Target: antibiotic biosynthesis monooxygenase from a Chloroflexota bacterium.

Target sequence: MKSSVAEGLYMAEHASIVRLTRFQPASGKRDELIRRLVDGAEGIRELEGCFGAQICTVRENPDVIVAISRWASQAAVDNFLRTTEAQRAEVAKLTATPPSVEHLISAT

Starting design, a nanobody (each chain is numbered sequentially as shown): QVQLVESGGGLVQAEGSLRLSCLVSGDVSNFYVAGWYRQAPGKQREFVARIIFDTVTTYADSVRGRFTISKDNSKKTLYLQMGSLQPEDTAVYYCRLPLRGDYWGQGTQVTVSS

Modelled complex:
Amino acid sequence: MKSSVAEGLYMAEHASIVRLTRFQPASGKRDELIRRLVDGAEGIRELEGCFGAQICTVRENPDVIVAISRWASQAAVDNFLRTTEAQRAEVAKLTATPPSVEHLISAT
Amino acid sequence: QVQLVESGGGLVQAEGSLRLSCLVSGDVSNFYVAGWYRQAPGKQREFVARIIFDTVTTYADSVRGRFTISKDNSKKTLYLQMGSLQPEDTAVYYCRLPLRGDYWGQGTQVTVSS
């Protein structure tokens, strides 16, 4: 009766790591930054081990842009970082301060 | 809007080579996912090659080792270097950017004669 296969499939699809990056656009660069991040998210979604990527604005603080991506493993995050190094450096040029990064571990 | 224009197709003898180009223009500053597809007469359009973030490449089994996808960001141009061409490679070749609108070019004809 208990579906251990269904539990295994759910756990396999559940992200182990959520990467959250906060950006503050440099003066006059907000629209370009958003466009870069949105375009980048399309590439990120194609990388092995990525379960999703989304670019958000923050309702309570409209000057902040947040990128959220969901990963199967640390190895997937490491590959993403290696693959996108140049693109992330170009994005950083559009920011007023260095982007802040958190890697969140699934509590489940 | 985004426009894709392929060029470089033509008639070539078996075992020959061609280089296809796809010029990306319009309201696009960067494209991080791009690819080539092809459609032979009477067949469904099929995947040929994809490049992600300038470095991650994947190929259909039928072309692996013979075709190379690349891009030049400064020229906003995607390339497909085709070597060791065979008659079964005869098709219309399309470039694709799976951006929000899922953009396709008009295609360029490649004909490989025996």

Everything below, structures and outcomes alike, is computed by a structure prediction model, and no experiment has checked it.

## Round 1: F53N/L99D

Q: In the starting design, F53 in CDR2 lies against the target's G43, I44, L47, T83, T84 and Q87, while L99 in CDR3 only grazes D39 and E42. What does the double substitution F53N/L99D do?

A: The modelled interaction gets much weaker, so the starting design remains the best design so far. The model no longer settles on a placement for the binder, and the new contacts can't be read. A likely reason is that small, polar N53 can't replace the broad aromatic surface of F53, while D99 brings negative charge towards acidic D39 and E42.

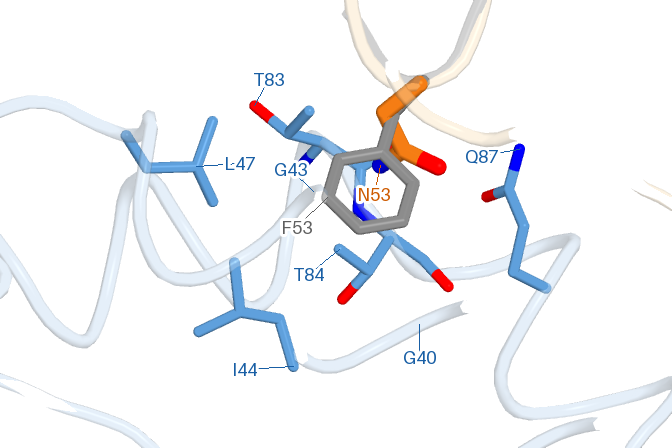
F53N shown on the earlier design's pose, with the old side chain gray, the new one orange and target residues including I44, L47, T83 and T84 blue. These views use one predicted model apiece and draw its polar contacts as dashes; the text follows the consensus of the predictions, so the two can differ.

## Round 2: P98L/L99Y

Q: P98 and L99 sit side by side in CDR3. P98 lightly touches the target's E42, and L99 grazes D39 and E42. How does P98L/L99Y compare?

A: The pair is predicted to be advantageous, and both substitutions are carried forward. L98 now reaches E46 as well as E42, though lightly, and Y99 lies against D39. Elsewhere, the binder's S29 hydrogen-bonds to D39 and R50 forms a salt bridge with E46, while V33 loses G43. The larger side chains probably cover more of the target, but the two effects can't be separated.

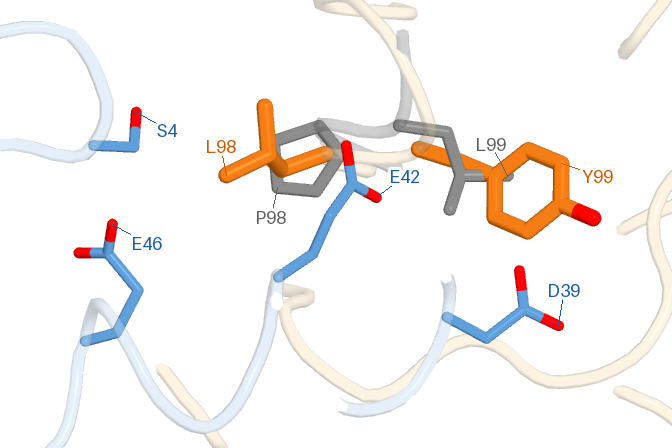
L99Y and P98L beside the target's S4, D39, E42 and E46.

## Round 3: D54L/L98S/R100K

Q: D54 in CDR2 touches the target's Q87 lightly, and L98 does the same with E42 and E46. R100 in CDR3 forms a salt bridge with D39, and its backbone hydrogen-bonds to E42. What follows from D54L/L98S/R100K?

A: This triple is predicted to be strongly damaging, and it is dropped. L54 has no lasting target contact, and S98 keeps only a light touch on E42. K100 retains the backbone bond but loses the salt bridge, and its positive charge sits near the target's R35. That lost salt bridge is a plausible main cause, since a positive charge alone evidently doesn't preserve it here.

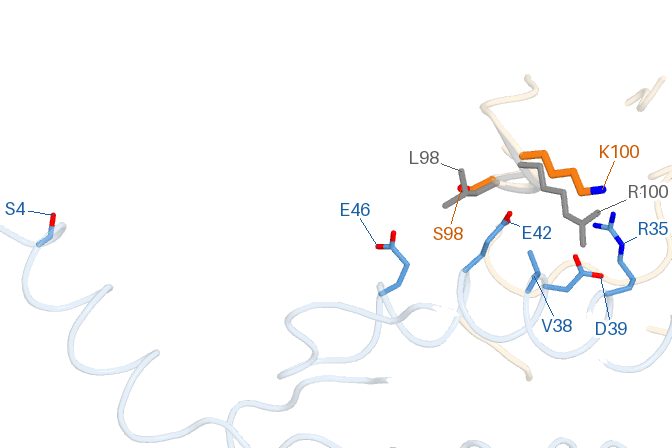
R100K and L98S near the target's R35, D39, E42 and E46.

## Round 4: V33I/I52T/L98F

Q: V33 in CDR1 rests on the target's E46, I52 in CDR2 covers G43 and E46, and L98 brushes E42 and E46. Can V33I/I52T/L98F improve on the best design so far?

A: No: the modelled interaction becomes far weaker, and the best design stays as it was. The binder has no reliable placement, so no new contacts can be described. T52 is smaller and more polar than I52, which may cost greasy contact, while I33 and F98 add bulk that may not fit. Which change matters most is unknown.

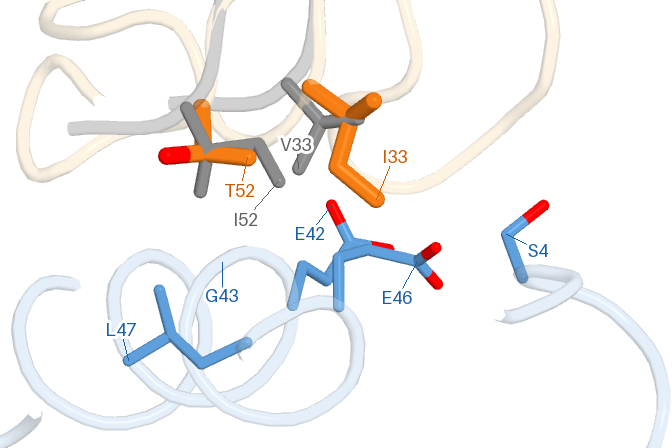
V33I and I52T shown on the earlier design's pose, near the target's E42, G43, E46 and L47.

## Round 5: I52S/F53L

Q: I52 and F53 are neighbours in CDR2. I52 lies over the target's G43 and E46, and F53 spans G40, G43, I44, L47, T83, T84 and Q87. What is the effect of I52S/F53L?

A: A large loss is predicted, and neither substitution is kept. Once more the model gives no dependable placement. S52 is small and polar, and L53 lacks an aromatic ring, so the likely cost is hydrophobic surface at two adjoining points.

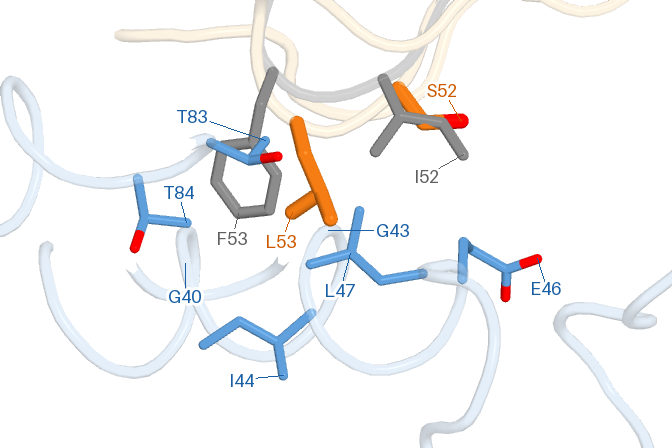
F53L and I52S shown on the earlier design's pose, with the target's G43, I44, E46 and L47 among the residues drawn.

## Round 6: S29E/F31M/T57K

Q: In CDR1, S29 hydrogen-bonds to the target's D39, while F31 makes no lasting contact. Nor does T57 in CDR2. Where does S29E/F31M/T57K lead?

A: The modelled interaction gets stronger, and all three substitutions join the best design so far. The contacts don't fully explain why. E29 sits near D39, which has the same charge, and M31 and K57 still touch nothing steadily. R50 even loses its salt bridge with E46. On the other side, N30 gains a hydrogen bond to D39 and V56 reaches T83, which may contribute.

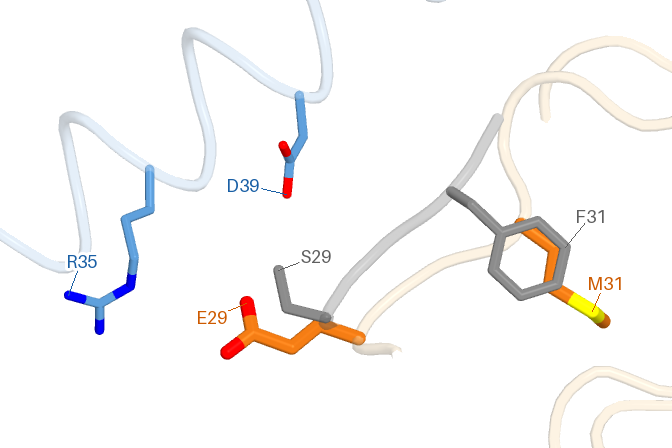
S29E and F31M, with the target's R35 and D39.

## Round 7: F53L/L98Q

Q: F53 still spans the target's surface from G40 to L47 and across T83, T84 and Q87, and L98 lightly touches E42 and E46. How does F53L/L98Q fare?

A: It is predicted to be damaging, though less severely than the earlier failures, and the best design so far stands. Here the placement is readable. L53 keeps G43, I44 and L47, and its backbone hydrogen-bonds to Q87, but G40, T83 and T84 are lost. Q98 keeps the same light touches, and R50 regains its salt bridge with E46. Leucine's smaller, non-aromatic side chain probably covers too little.

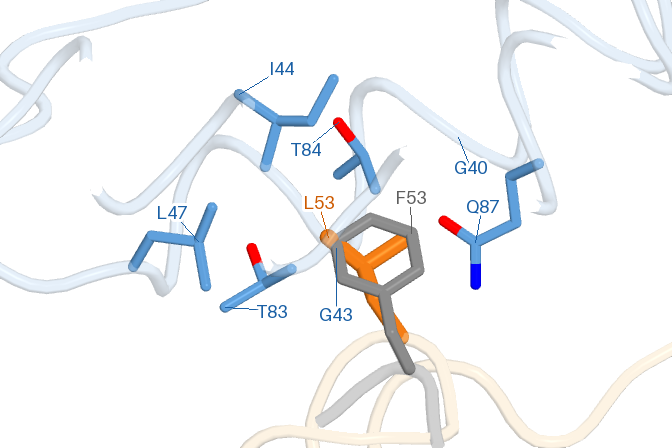
F53L near the target's G40, G43, I44, L47, T83, T84 and Q87.

## Round 8: I52M/F53L/R100I

Q: I52 rests on the target's G43, E46 and L47, beside the broad patch under F53. R100 has its salt bridge with D39 and its backbone bond to E42, though it also lies near R35. What does I52M/F53L/R100I change?

A: The prediction is a far weaker interaction, so nothing is carried forward. No trustworthy placement emerges. I100 has no charge and can't form a salt bridge with D39, which is a probable part of the loss, alongside the smaller side chain at 53.

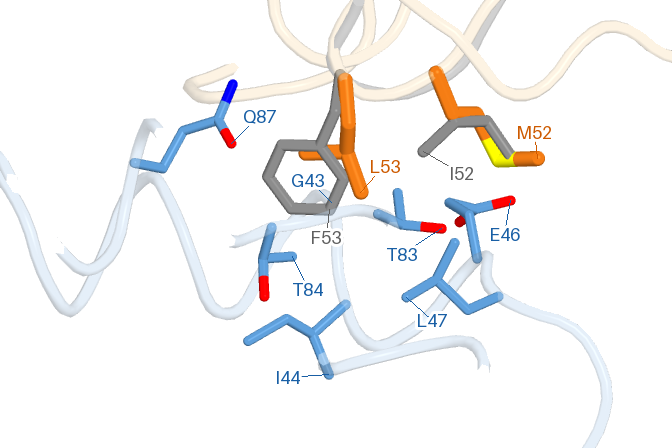
F53L and I52M shown on the earlier design's pose, with the target's G43, I44, E46 and L47 among the residues drawn.

## Round 9: E29G/N30T

Q: Both CDR1 residues face the target's D39: E29 sits close to it with like charge, and N30 hydrogen-bonds to it. Does E29G/N30T help by removing the negative charge?

A: It doesn't; the pair is predicted to be severely damaging, and E29 and N30 remain. G29 and T30 each only skim D39. Y99 moves against D39, and R100 is no longer crowded by R35, yet neither compensates. The lost N30 hydrogen bond is a likely contributor.

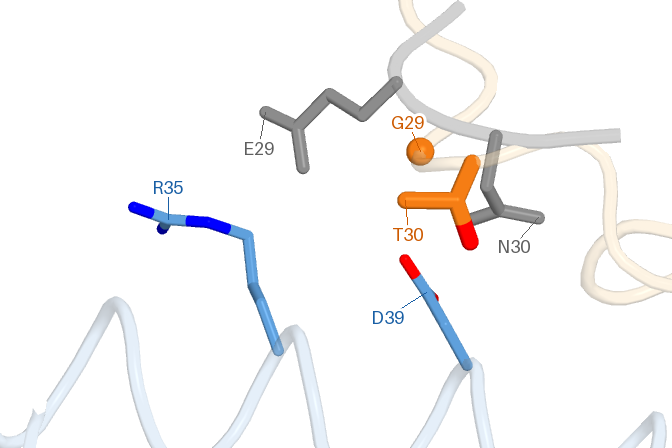
E29G and N30T beside the target's R35 and D39.

## Round 10: D54N/R100E

Q: D54 hydrogen-bonds to the target's Q87, and R100 pairs with D39 while its backbone bonds to E42. What happens with D54N/R100E, which reverses the charge at 100?

A: The modelled interaction weakens greatly, and the best design so far is unchanged. N54 only grazes Q87. E100 loses both the salt bridge and the backbone bond, and sits near D39. Repulsion between these two acids is the probable reason, though N54 may add to the loss.

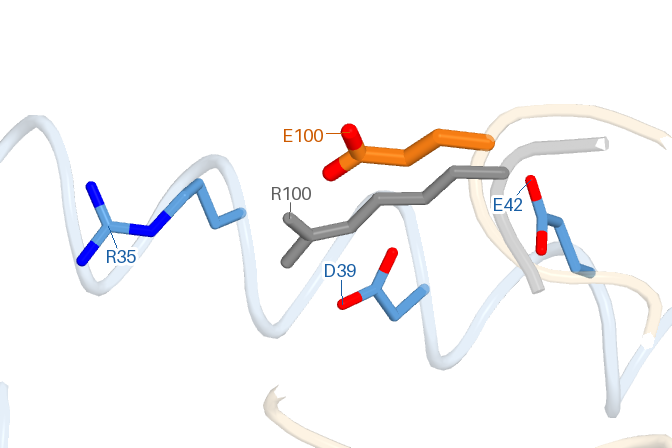
R100E near the target's R35, D39 and E42.

## Round 11: V56S/T58E

Q: Towards the end of CDR2, V56 rests on the target's T83, and T58 has no steady contact. What does V56S/T58E bring?

A: The pair is predicted to be advantageous, and S56 and E58 are carried forward. Their own contacts are slight: S56 brushes L47 and T83, and E58 brushes E46, another acid. The clearer gains lie elsewhere. R50 regains its salt bridge with E46 and also hydrogen-bonds to that residue's backbone, and L98 settles against E46, while I52 loses G43. R50's bonds probably account for some of the improvement.

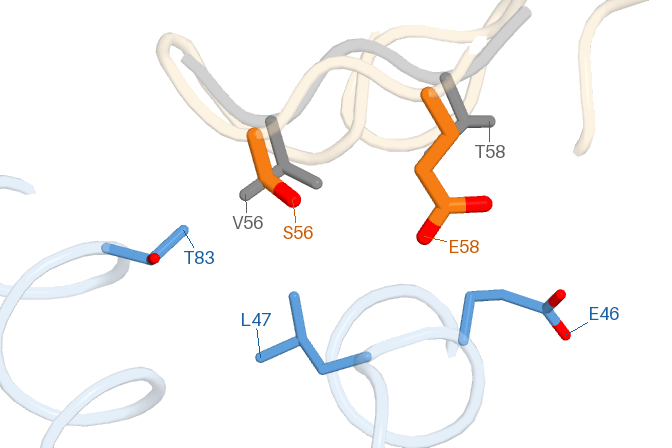
V56S and T58E near the target's E46, L47 and T83.

## Round 12: R50T/T55K

Q: R50 in CDR2 holds the target's E46 by a salt bridge and a hydrogen bond to its backbone, while T55 grazes T83. What is the result of R50T/T55K?

A: A severe loss is predicted, and both substitutions are discarded. The binder's placement becomes unreliable. T50 is short and uncharged, so it can't form the salt bridge with E46, and that is the likeliest reason. The share due to K55 is unknown.

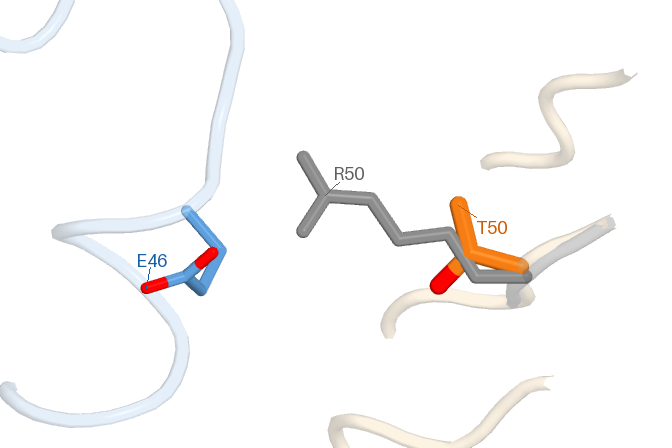
R50T shown on the earlier design's pose, with the target's E46.

## Round 13: K57T/L98R/Y99L

Q: K57 touches nothing steadily, L98 lies against the target's E42 and E46, and Y99 lightly touches D39 and E42. Could K57T/L98R/Y99L gain from a positive charge at 98?

A: R98 does form a salt bridge with E42, yet the modelled interaction gets much weaker and the best design so far holds. L99 touches only D39, and T57 remains without contact. R50 loses its hydrogen bond to the backbone of E46, and R100 loses its backbone bond to E42. These losses probably outweigh the new salt bridge.

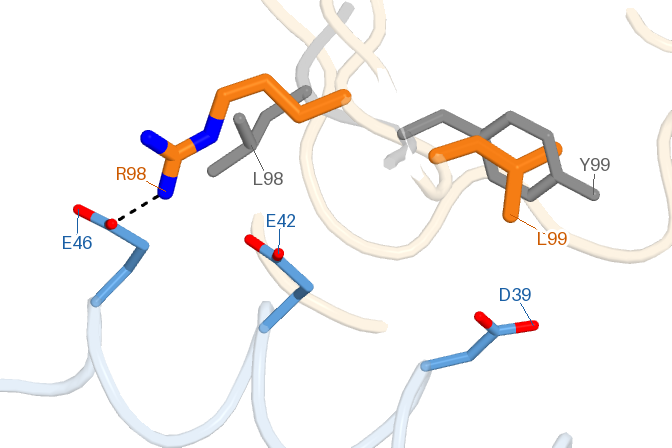
L98R and Y99L near the target's D39, E42 and E46.

## Round 14: Y32R/F53G/S56T

Q: Y32 in CDR1 lies against the target's D39 and G40, F53 covers G43, I44, L47, T83 and T84, and S56 brushes L47 and T83. What comes of Y32R/F53G/S56T?

A: It is predicted to be highly damaging, and the previous residues stay. The model finds no convincing placement. G53 has no side chain to cover the hydrophobic patch, a probable major cost, and any attraction between R32 and D39 doesn't rescue the design.

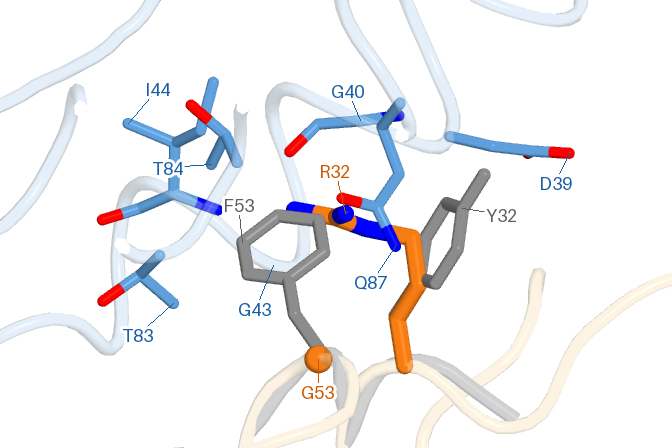
F53G and Y32R shown on the earlier design's pose, with the target's D39, G40, I44 and T83 among the residues drawn.

## Round 15: Y32H/F53L

Q: The same two aromatic residues, Y32 over D39 and G40 and F53 over the patch from G43 to T84, now change more gently. Is Y32H/F53L tolerated?

A: Far from it: the modelled interaction drops sharply, and the best design so far is kept. H32 retains D39 but loses G40, and L53 loses T84. Both new side chains are smaller, which fits the direction of the result, but such modest contact losses don't fully explain its size.

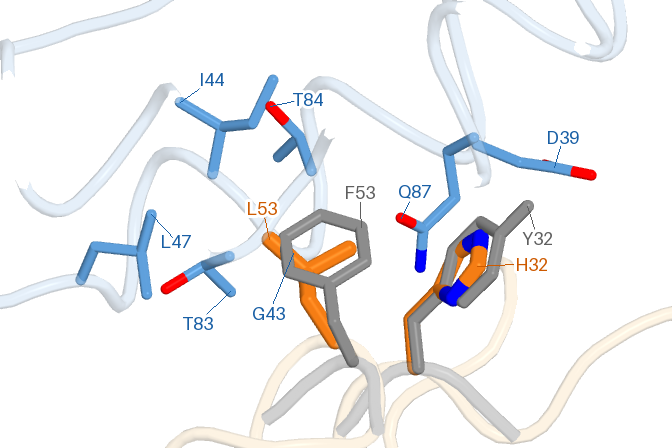
F53L and Y32H, with the target's D39, I44, L47 and T83 among the residues drawn.

## Round 16: S56L/Y99G

Q: S56 brushes the target's L47 and T83, and Y99 brushes D39 and E42. What does S56L/Y99G do to the best design so far?

A: The prediction is strongly damaging, so S56 and Y99 remain. L56 and G99 touch the same target residues as before, just as lightly. The visible losses are in their neighbours: R50's hydrogen bond to the backbone of E46, I52's contact with L47 and L98's with E46. G99 has no side chain to support its surroundings, which may matter, but the contacts leave this open.

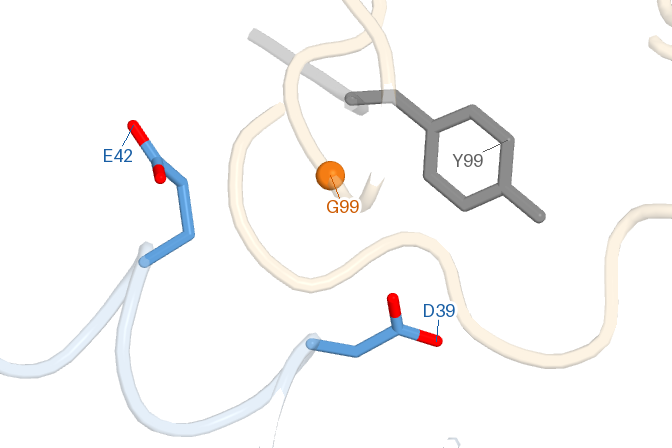
Y99G beside the target's D39 and E42.

## The final design

Q: Which design is the overall best, and how does it compare with the start?

A: It is the one reached with V56S/T58E, which also carries P98L/L99Y and S29E/F31M/T57K. Its modelled interaction is far stronger than the starting design's, and its predicted interface is confident.

Final sequence: QVQLVESGGGLVQAEGSLRLSCLVSGDVENMYVAGWYRQAPGKQREFVARIIFDTSKEYADSVRGRFTISKDNSKKTLYLQMGSLQPEDTAVYYCRLLYRGDYWGQGTQVTVSS

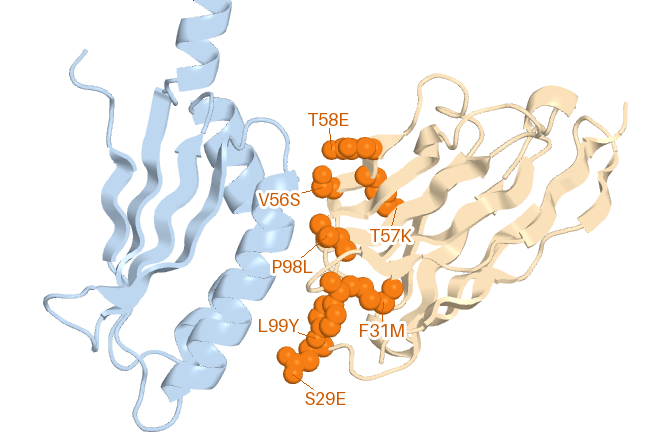
The whole final complex, with the target pale blue, the binder pale orange and the side chains that differ from the start as orange spheres.

## What this target favors

Q: What do the predictions favor in a binder for this surface?

A: They favor a large aromatic at 53, over the target's G43, I44, L47, T83 and T84. N, L and G there all accompany losses, though always alongside other substitutions. Y32 covers D39 and G40, and neither R nor H replaces it successfully in the combinations tried. I52 and V33 add hydrophobic contact around E46.

Charge matters just as much. R50 pairs with E46, and R100 pairs with D39 while its backbone holds E42. K, I and E at 100 all come with large losses, so arginine looks like the safest choice. N30 supplies a hydrogen bond to D39, and E29 forms a salt bridge with R35 in the final design despite lying near D39.

In CDR3, L98 and Y99 arrive together with a gain, and no later replacement at either position improves the design. Positions 31 and 57 lack steady contact, so their roles remain unclear.

The patterns to avoid are small or polar side chains over the hydrophobic patch, and loss of the positive charges facing D39 and E46. Because every round combines substitutions, these are leanings rather than proven single effects.